# Mutating an antibody Fv against ATP synthase subunit delta

A surface rich in charged side chains poses a problem for a binder: its polar groups are already well served by water, and any that become buried need new partners. The site studied here, on ATP synthase subunit delta from a marine sediment metagenome, mixed acidic residues and lysines with scattered hydrophobic side chains. All binding outcomes described here came from a model, and neither they nor the structures were measured.

Target sequence: MEKQKIIEDVFDKALEIILKLNVKEYHNFIKKLILDNIEIGDETIFIGSSDQRKISESFIEDINKELKSKGEKGVLKLSVSYLPIKGGVVIGYGKIRKNISLELLLKNVREESEMQISKDLFN

Starting Fv: VH: DVQLQESGPGLVKPSQSLSLTCTVTGYSITNMKRLNWIRQFPGNELEWMGYITRFGRTVYNPSLKSRISITRDTSKNQFFLQLNPVTTEDTATYYCARLPIYSDDPGYWGQGTLVTVSA VL: DIKMTQSPSLMSASPGEKVTMTCSASSSVGTVYWYQQKPRSSPKPWIYLTSNLVSGVPARFSGSGSGTSYSLTISSMEAEDAATYYCQQSKDGIATFGAGTKLEIK

The predicted pose of the binder on its target:
Amino acid sequence: MEKQKIIEDVFDKALEIILKLNVKEYHNFIKKLILDNIEIGDETIFIGSSDQRKISESFIEDINKELKSKGEKGVLKLSVSYLPIKGGVVIGYGKIRKNISLELLLKNVREESEMQISKDLFN
Amino acid sequence: DVQLQESGPGLVKPSQSLSLTCTVTGYSITNMKRLNWIRQFPGNELEWMGYITRFGRTVYNPSLKSRISITRDTSKNQFFLQLNPVTTEDTATYYCARLPIYSDDPGYWGQGTLVTVSA
Amino acid sequence: DIKMTQSPSLMSASPGEKVTMTCSASSSVGTVYWYQQKPRSSPKPWIYLTSNLVSGVPARFSGSGSGTSYSLTISSMEAEDAATYYCQQSKDGIATFGAGTKLEIK
Repeated sequence: MEKQKIIEDVFDKALEIILKLNVKEYHNFIKKLILDNIEIGDETIFIGSSDQRKISESFIEDINKELKSKGEKGVLKLSVSYLPIKGGVVIGYGKIRKNISLELLLKNVREESEMQISKDLFN
Repeated sequence: DVQLQESGPGLVKPSQSLSLTCTVTGYSITNMKRLNWIRQFPGNELEWMGYITRFGRTVYNPSLKSRISITRDTSKNQFFLQLNPVTTEDTATYYCARLPIYSDDPGYWGQGTLVTVSA
Repeated sequence: DIKMTQSPSLMSASPGEKVTMTCSASSSVGTVYWYQQKPRSSPKPWIYLTSNLVSGVPARFSGSGSGTSYSLTISSMEAEDAATYYCQQSKDGIATFGAGTKLEIK
């Protein structure tokens, strides 16, 4: 109970810090998420409405240029529809979606960290 | 260590189906980008056959698109090649591989398995 | 389909010699990859994104090129470098390999 609260507070603070990044820092973060998780280069990128002012079609086109320079298909699209996420992206093709939202990423890291921290603290 | 290992029949008759399995150990295929099949003919020519993504999308060599199917079973950490029908010209060593994609990951190749197509 | 033409198909070099082999694409590609293959072994990734050495590849190797023309260079040949080298492109997700350059030690 006490260790889970401490871990939860750490990840809640990490979420706040990420959401307060300046535009350039946030662009670098989102670009890394996209590049680490696309495979073909024609996927659709979904964002939350809170990122509407930060993430533009020109940002996606810069990523497309980089992909093309490396011989990849660089025709990623920014969805006109927003998803209910606080940050990060969702990557899609047709009806298939991969959730790489900020809140889900932090949840997954927290769960893995709690297992390791529990092992370290309890015998 | 990540390892890829091909398995399947070494001899197939013309007009039948070639089916191969790639078994991956040391890493989950749900986290591996672009799982490829590549073959090498007796004259040493390499031909990329296709790949399957973590999302289950497939991309095939156009010369094979009417005959090839790549699938996977994530519960067994395996992916598969089916080529149907085959001719003697499909005699080759077949590799499964993860190739580098604009990253520092060096990729991984299996040891290869010889498949002979003969009556 | 983008055709990759490697030249020469066969070459020999003495220890210490500089070796250069070429890979030509039928139309512009963004980058190429190089593989080393020795007898009875699978191809090994060697150079990626035109010029970056795979970890463990000796520093005497280098890659260069752009557009339709690419090369692999060994600054000083060693006996262990005797192998067949393949180039590969993957523009738009469709990969093709060159026919290979066999490099022998004199």

Binder residues are marked HC (heavy chain) or LC (light chain), and unmarked residues belong to the target. Numbering runs sequentially along each chain and follows no antibody convention.

The site comprised a helix end and loop from L35 to E43, a second helix end and loop from L67 to K73, and strand residues Y93, I96 and K98. Initially, CDR-H1 and CDR-H2 covered the first segment and the strands, CDR-H3 reached from L35 to E72, and the light chain met K70 and G71. Each mutant was made from and compared with the working design, the best obtained up to that point.

Mutant 1. HC T53M with LC T31I/L49V was predicted to be severely damaging. HC T53 had rested against E39 and I40, while LC T31 and LC L49 both lay against K70. The mutant could not be placed reliably on the target, so its contacts were unknown and no single mutation could be blamed.

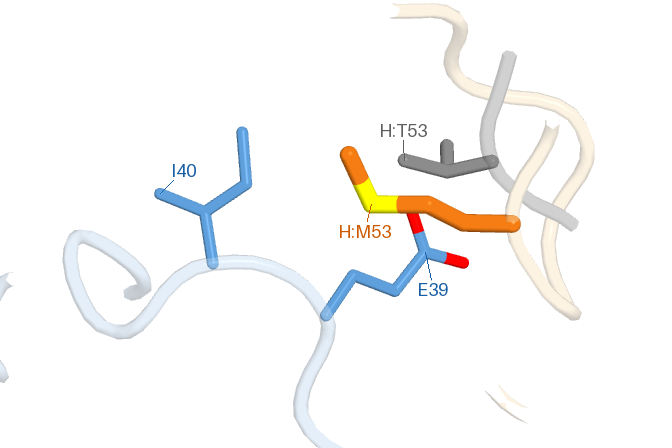
HC T53M near target E39 and I40, with the old side chain in gray, the new one in orange and target residues in blue. Throughout, dashed lines are the polar contacts of just the one model drawn; some don't hold up in repeat predictions, and the text doesn't count them.

Mutant 2. LC L49S was predicted to be neutral. The shorter, polar serine gave up the leucine's contact with K70, and HC Y102 lost touch with L35. Neither contact appeared essential, and the starting Fv remained the working design.

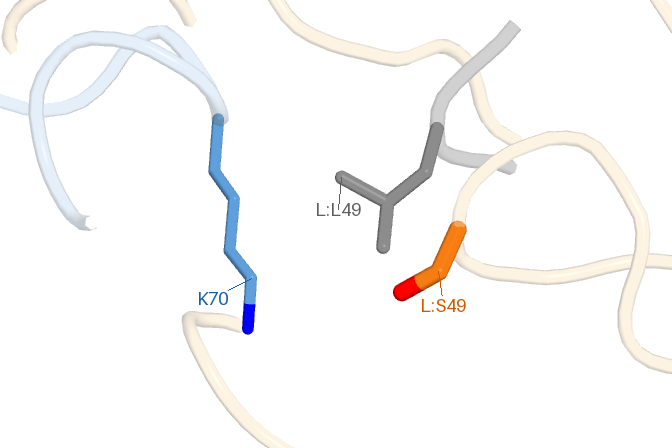
LC L49S beside target K70.

Mutant 3. HC R34Y with LC G30P left computed binding essentially unchanged. In CDR-H1, tyrosine replaced the salt bridge to E72 with a hydrogen bond and packing, and still bonded to the E39 backbone. The proline settled against K68 and S69. HC R57 gained a salt bridge to E43, while HC K33 lost backbone bonds to D36 and I38. Gains and losses may have cancelled, and the pair was not kept.

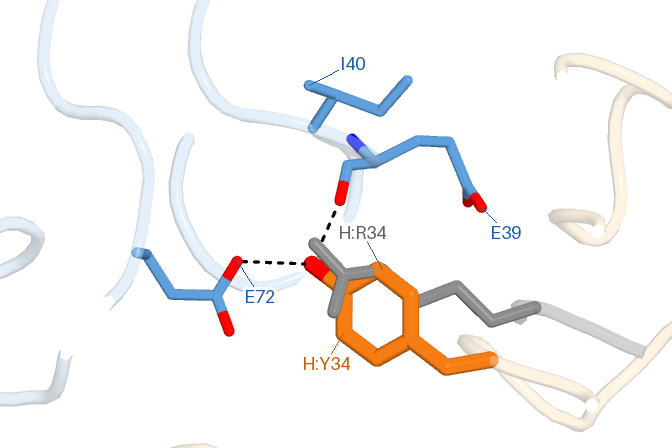
HC R34Y with target E39, I40 and E72.

Mutant 4. HC Y102I was predicted to be tolerated, without benefit. The CDR-H3 tyrosine had hydrogen-bonded to the L35 backbone and lain against L35, L67, K70 and E72, whereas isoleucine retained only the E72 contact. Although the mutation was not adopted, it suggested that neither hydroxyl nor ring was required.

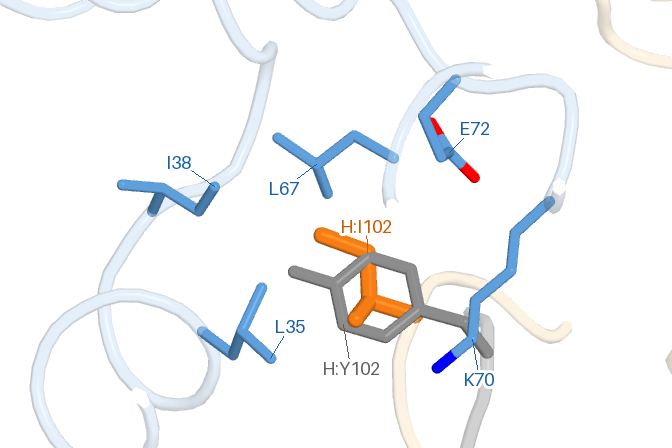
HC Y102I among target L35, I38, L67, K70 and E72.

Mutant 5. For HC M32K/T53R/Y102I, the predicted effect was strongly negative. No dependable complex emerged. Since HC Y102I had been neutral alone, suspicion fell on the other mutations. A long arginine might not fit where HC T53 met E39 and I40, despite the favorable charge, but replacing HC M32, which only grazed E39, could also have disturbed CDR-H1.

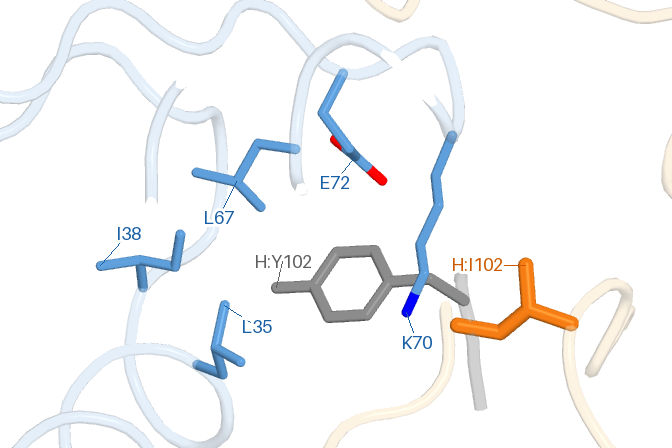
HC Y102I with target L35, I38, L67, K70 and E72.

Mutant 6. HC K33R/Y102F with LC S90T was predicted to boost binding. The arginine kept the lysine's hydrogen bonds to the L35 and D36 backbone, though not to I38 in this model. Phenylalanine, lacking a hydroxyl, gave up the bond to L35 and nestled against I38, L67 and E72. LC T90 bonded to the G71 backbone, which the serine had only approached, and HC T53 gained a bond to E39. The credit could not be divided, and all three mutations entered the working design.

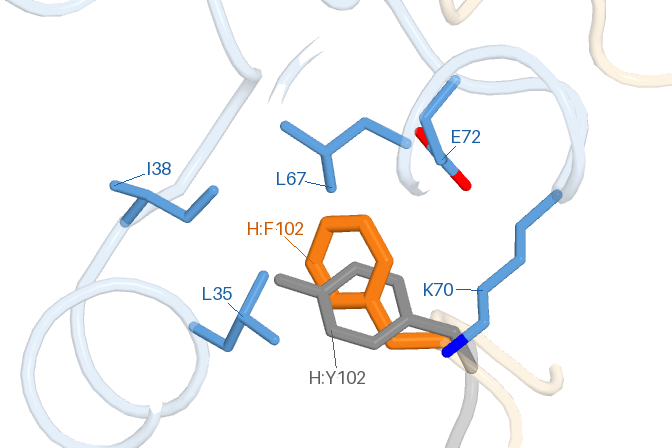
HC Y102F among target L35, I38, L67, K70 and E72.

Mutant 7. With HC T53A and LC D92W, computed binding went down sharply. Alanine still touched E39 but lost the threonine's hydrogen bond to it and the contact with I40. In CDR-L3, tryptophan leaned on K73, where the aspartate had made only glancing contact. Either the lost threonine interactions or the exchange of an acid for a bulky ring near a lysine could have been responsible.

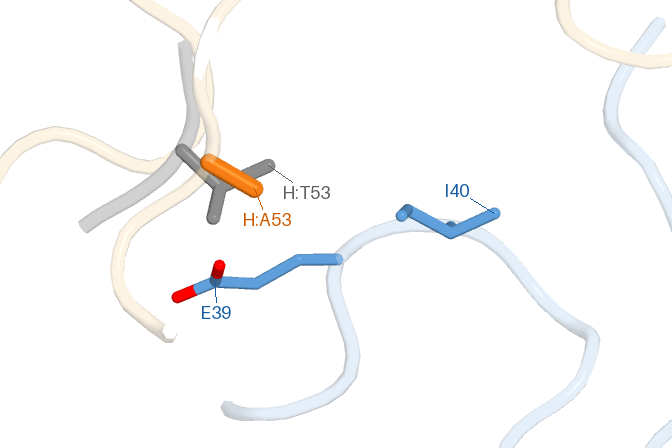
HC T53A beside target E39 and I40.

Mutant 8. HC R33F was predicted to be highly deleterious. The ring lay against D36, N37 and E39, but could not reproduce the arginine's hydrogen bonds to the L35 and D36 backbone. Backbone carbonyls at the end of a helix offer acceptors and partial negative charge, so this single mutation suggested a need for a cationic donor. New hydrogen bonds elsewhere did not compensate.

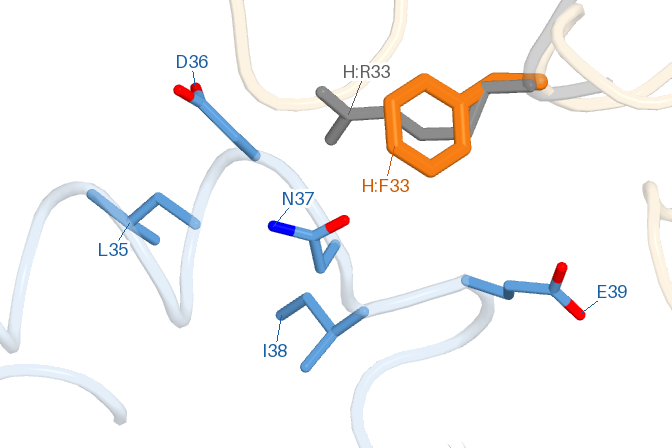
HC R33F beside target L35, D36, N37, I38 and E39.

Mutant 9. HC V59K with LC T31W was predicted to diminish binding. HC V59 had touched I40, and the lysine found no lasting partner. Tryptophan preserved the contact with K70, but LC L49 lost its own, and HC T53 no longer bonded to E39. Reduced hydrophobic cover on I40 and crowding near K70 were both plausible causes.

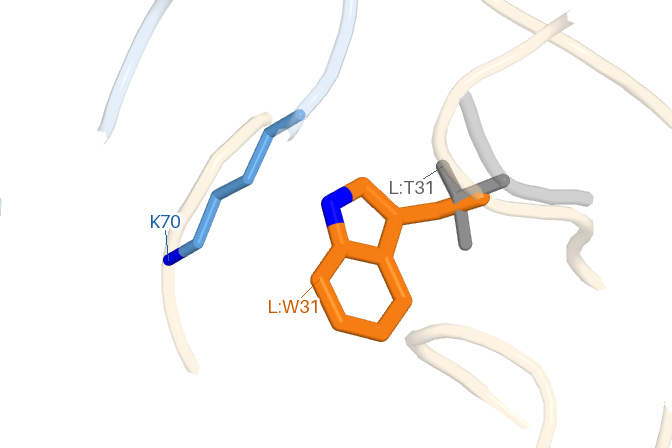
LC T31W beside target K70, with the old binder superimposed on the new pose.

Mutant 10. LC G30K/T31V was predicted to be beneficial. In CDR-L1, lysine rested against S69, which glycine had merely skirted, and valine maintained the contact with K70. Valine resembles threonine in shape but is nonpolar, which may suit the hydrocarbon stem of a lysine. The backbones of LC D92 and LC G93 now bonded to that of G71, while LC T90 lost its bond there. Both mutations were carried forward.

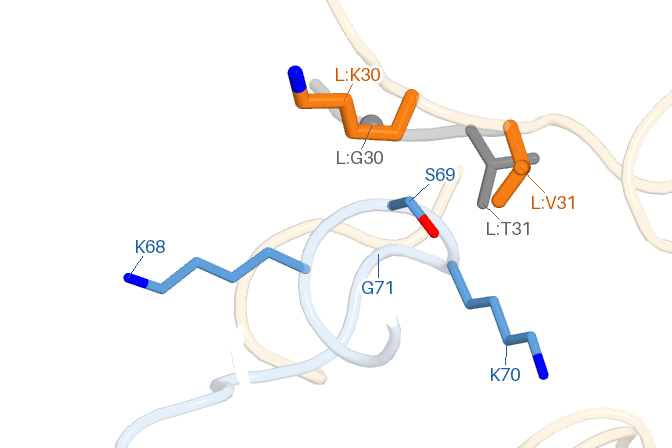
LC G30K/T31V along target K68, S69, K70 and G71.

Mutant 11. The predicted effect of HC R33N/T53H/R54F was steeply negative. The model found no convincing binding arrangement. HC R33 had bonded to the backbone of L35, D36 and I38, HC T53 had touched E39 and I40, and HC R54 had formed a salt bridge with E39. Removing both arginines probably left this acidic segment poorly complemented, though the histidine could also have contributed.

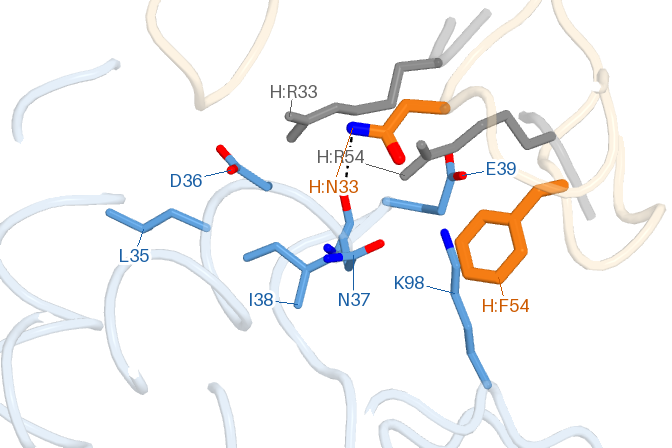
HC R33N/R54F with target L35 through E39 and K98.

Mutant 12. Computed binding went down for HC R57H with LC G93P. Histidine lost the arginine's salt bridge to D42 and only brushed I40 and Y93, against which the longer side chain had lain. Proline, which has no amide hydrogen to donate, lost the glycine's backbone bond to G71, and the bond from LC D92 disappeared too. Either set of losses could explain the decline.

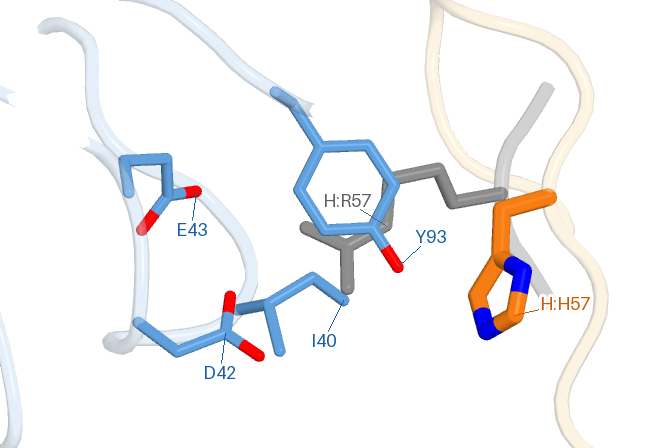
HC R57H near target I40, D42, E43 and Y93.

Mutant 13. LC K30A/G93N was predicted to be neutral. Alanine still reached S69, suggesting that this contact did not need the lysine's length or charge. The asparagine bonded to the I40 backbone, perhaps offsetting the loss of the main-chain bonds from LC D92 and LC G93 to G71. The working design stayed as it was.

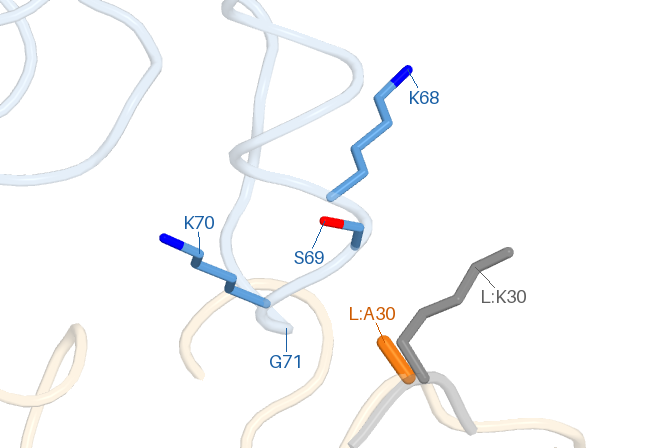
LC K30A along target K68, S69, K70 and G71.

Mutant 14. HC P106D made no appreciable difference to computed binding. Neither proline nor aspartate had a persistent target contact from this part of CDR-H3, and the mutation was not retained.

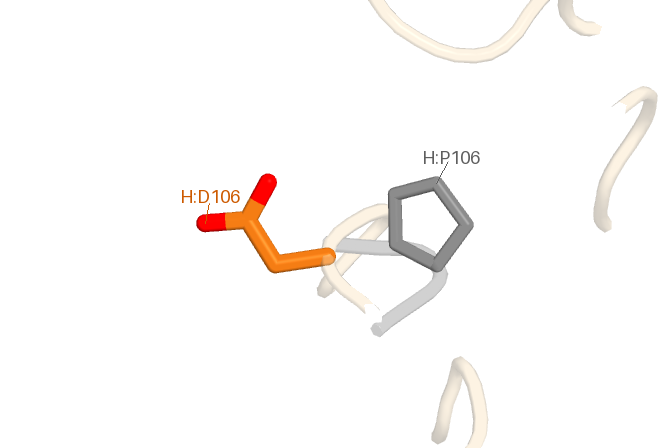
HC P106D, with no target residue close enough to be drawn.

Mutant 15. HC V59I/S103W with LC V31D was predicted to be deleterious. Isoleucine kept the contact with I40. Tryptophan, however, forfeited the hydrogen bond from HC S103 to K70 and made only marginal contacts nearby. The aspartate did not pair with K70 despite their opposite charges, and LC L49 also lost contact with it. The combined loss of partners for this lysine was a likely cause.

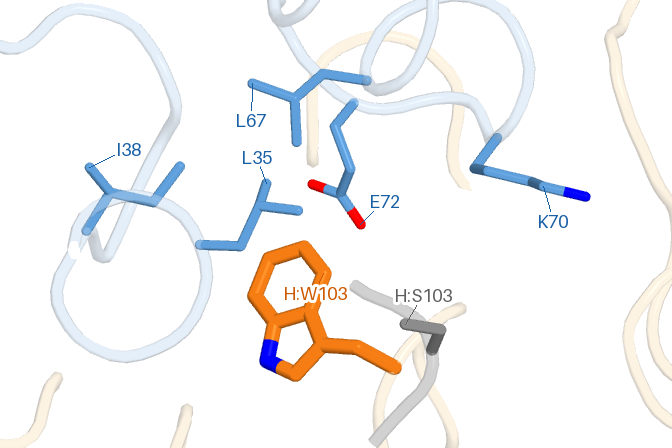
HC S103W near target L35, I38, L67, K70 and E72.

Mutant 16. HC G107E was predicted to be advantageous. Neither glycine nor glutamate engaged the target consistently, and the only gain was a hydrogen bond from HC R54 to the N37 backbone. An indirect effect on CDR-H3 was possible, but the contacts did not establish a cause. The mutation joined the working design.

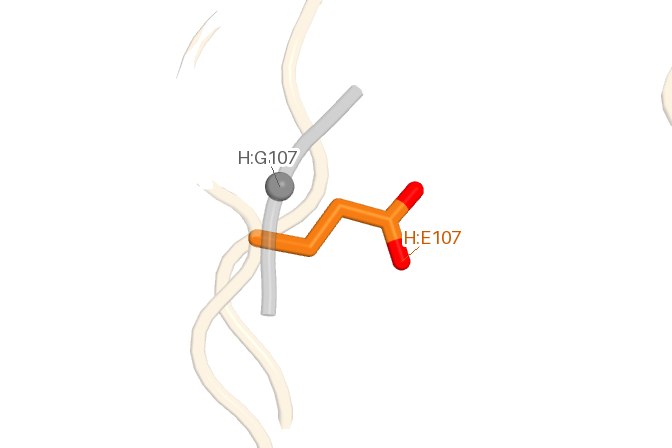
HC G107E, with no target residue near enough to appear.

Mutant 17. LC D92Y/G93K was predicted to diminish binding greatly. Both original residues now only skimmed G71, E72 and K73. The tyrosine made a backbone bond to G71 and the lysine touched I40, but its positive charge sat close to K73. Repulsion, compounded by removal of the neighboring acid, may have outweighed the new contacts.

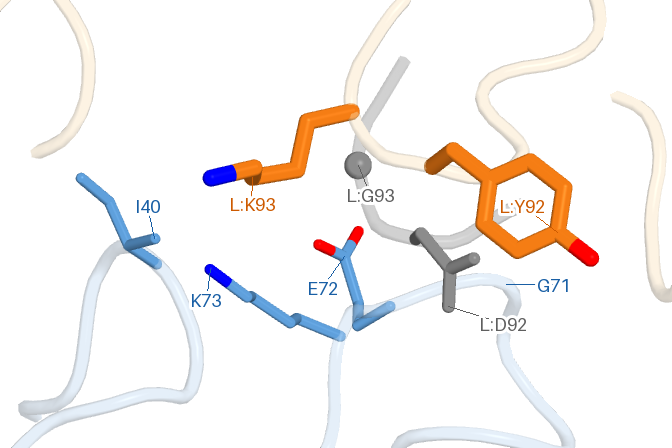
LC D92Y/G93K with target I40, G71, E72 and K73.

The best design overall was mutant 16, carrying HC K33R/Y102F/G107E and LC G30K/T31V/S90T. Its predicted binding was far better than that of the starting Fv, although the modelled interface was only moderately certain.

Final Fv: VH: DVQLQESGPGLVKPSQSLSLTCTVTGYSITNMRRLNWIRQFPGNELEWMGYITRFGRTVYNPSLKSRISITRDTSKNQFFLQLNPVTTEDTATYYCARLPIFSDDPEYWGQGTLVTVSA VL: DIKMTQSPSLMSASPGEKVTMTCSASSSVKVVYWYQQKPRSSPKPWIYLTSNLVSGVPARFSGSGSGTSYSLTISSMEAEDAATYYCQQTKDGIATFGAGTKLEIK

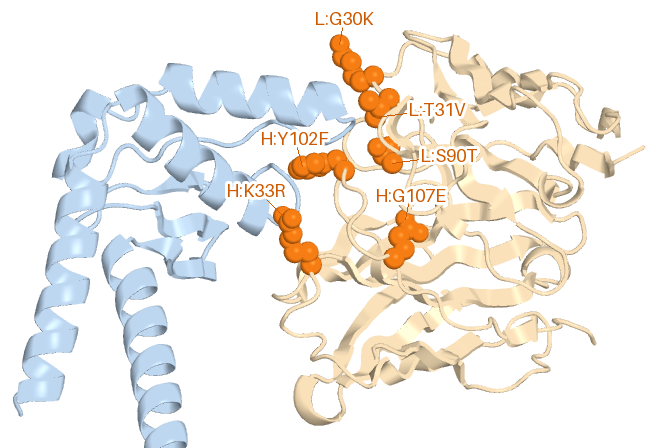
The final complex, with the target in pale blue, the binder in pale orange and side chains that differ from the start as orange spheres.

The predictions favored, above all, cationic hydrogen-bond donors facing the segment from L35 to D42. The clearest case was HC 33, where arginine or lysine engaged exposed backbone and phenylalanine was a poor substitute. HC R54 paired with E39 and HC R57 with D42, while HC F55 covered I96 and K98, and HC V59 covered I40. HC R34 paired with E72, although tyrosine was accepted there in combination. Threonine was the safest choice at HC 53: every replacement fared very badly, though none was tested alone.

Around L67 to K73, the predictions favored modest packing and hydrogen bonds. HC 102 accepted aromatic or aliphatic side chains, with phenylalanine in the best design. K70 was well served by valine at LC 31 and serine at HC 103, and LC T90 bonded to the G71 backbone. LC 30 and LC 49 were more permissive, and glutamate at HC 107 helped without direct contact. On the evidence of combined mutations, the changes to avoid were removing the CDR-H2 arginines, stripping K70 of its partners, and placing a large aromatic at LC 92 or a positive charge at LC 93 beside the target's K73.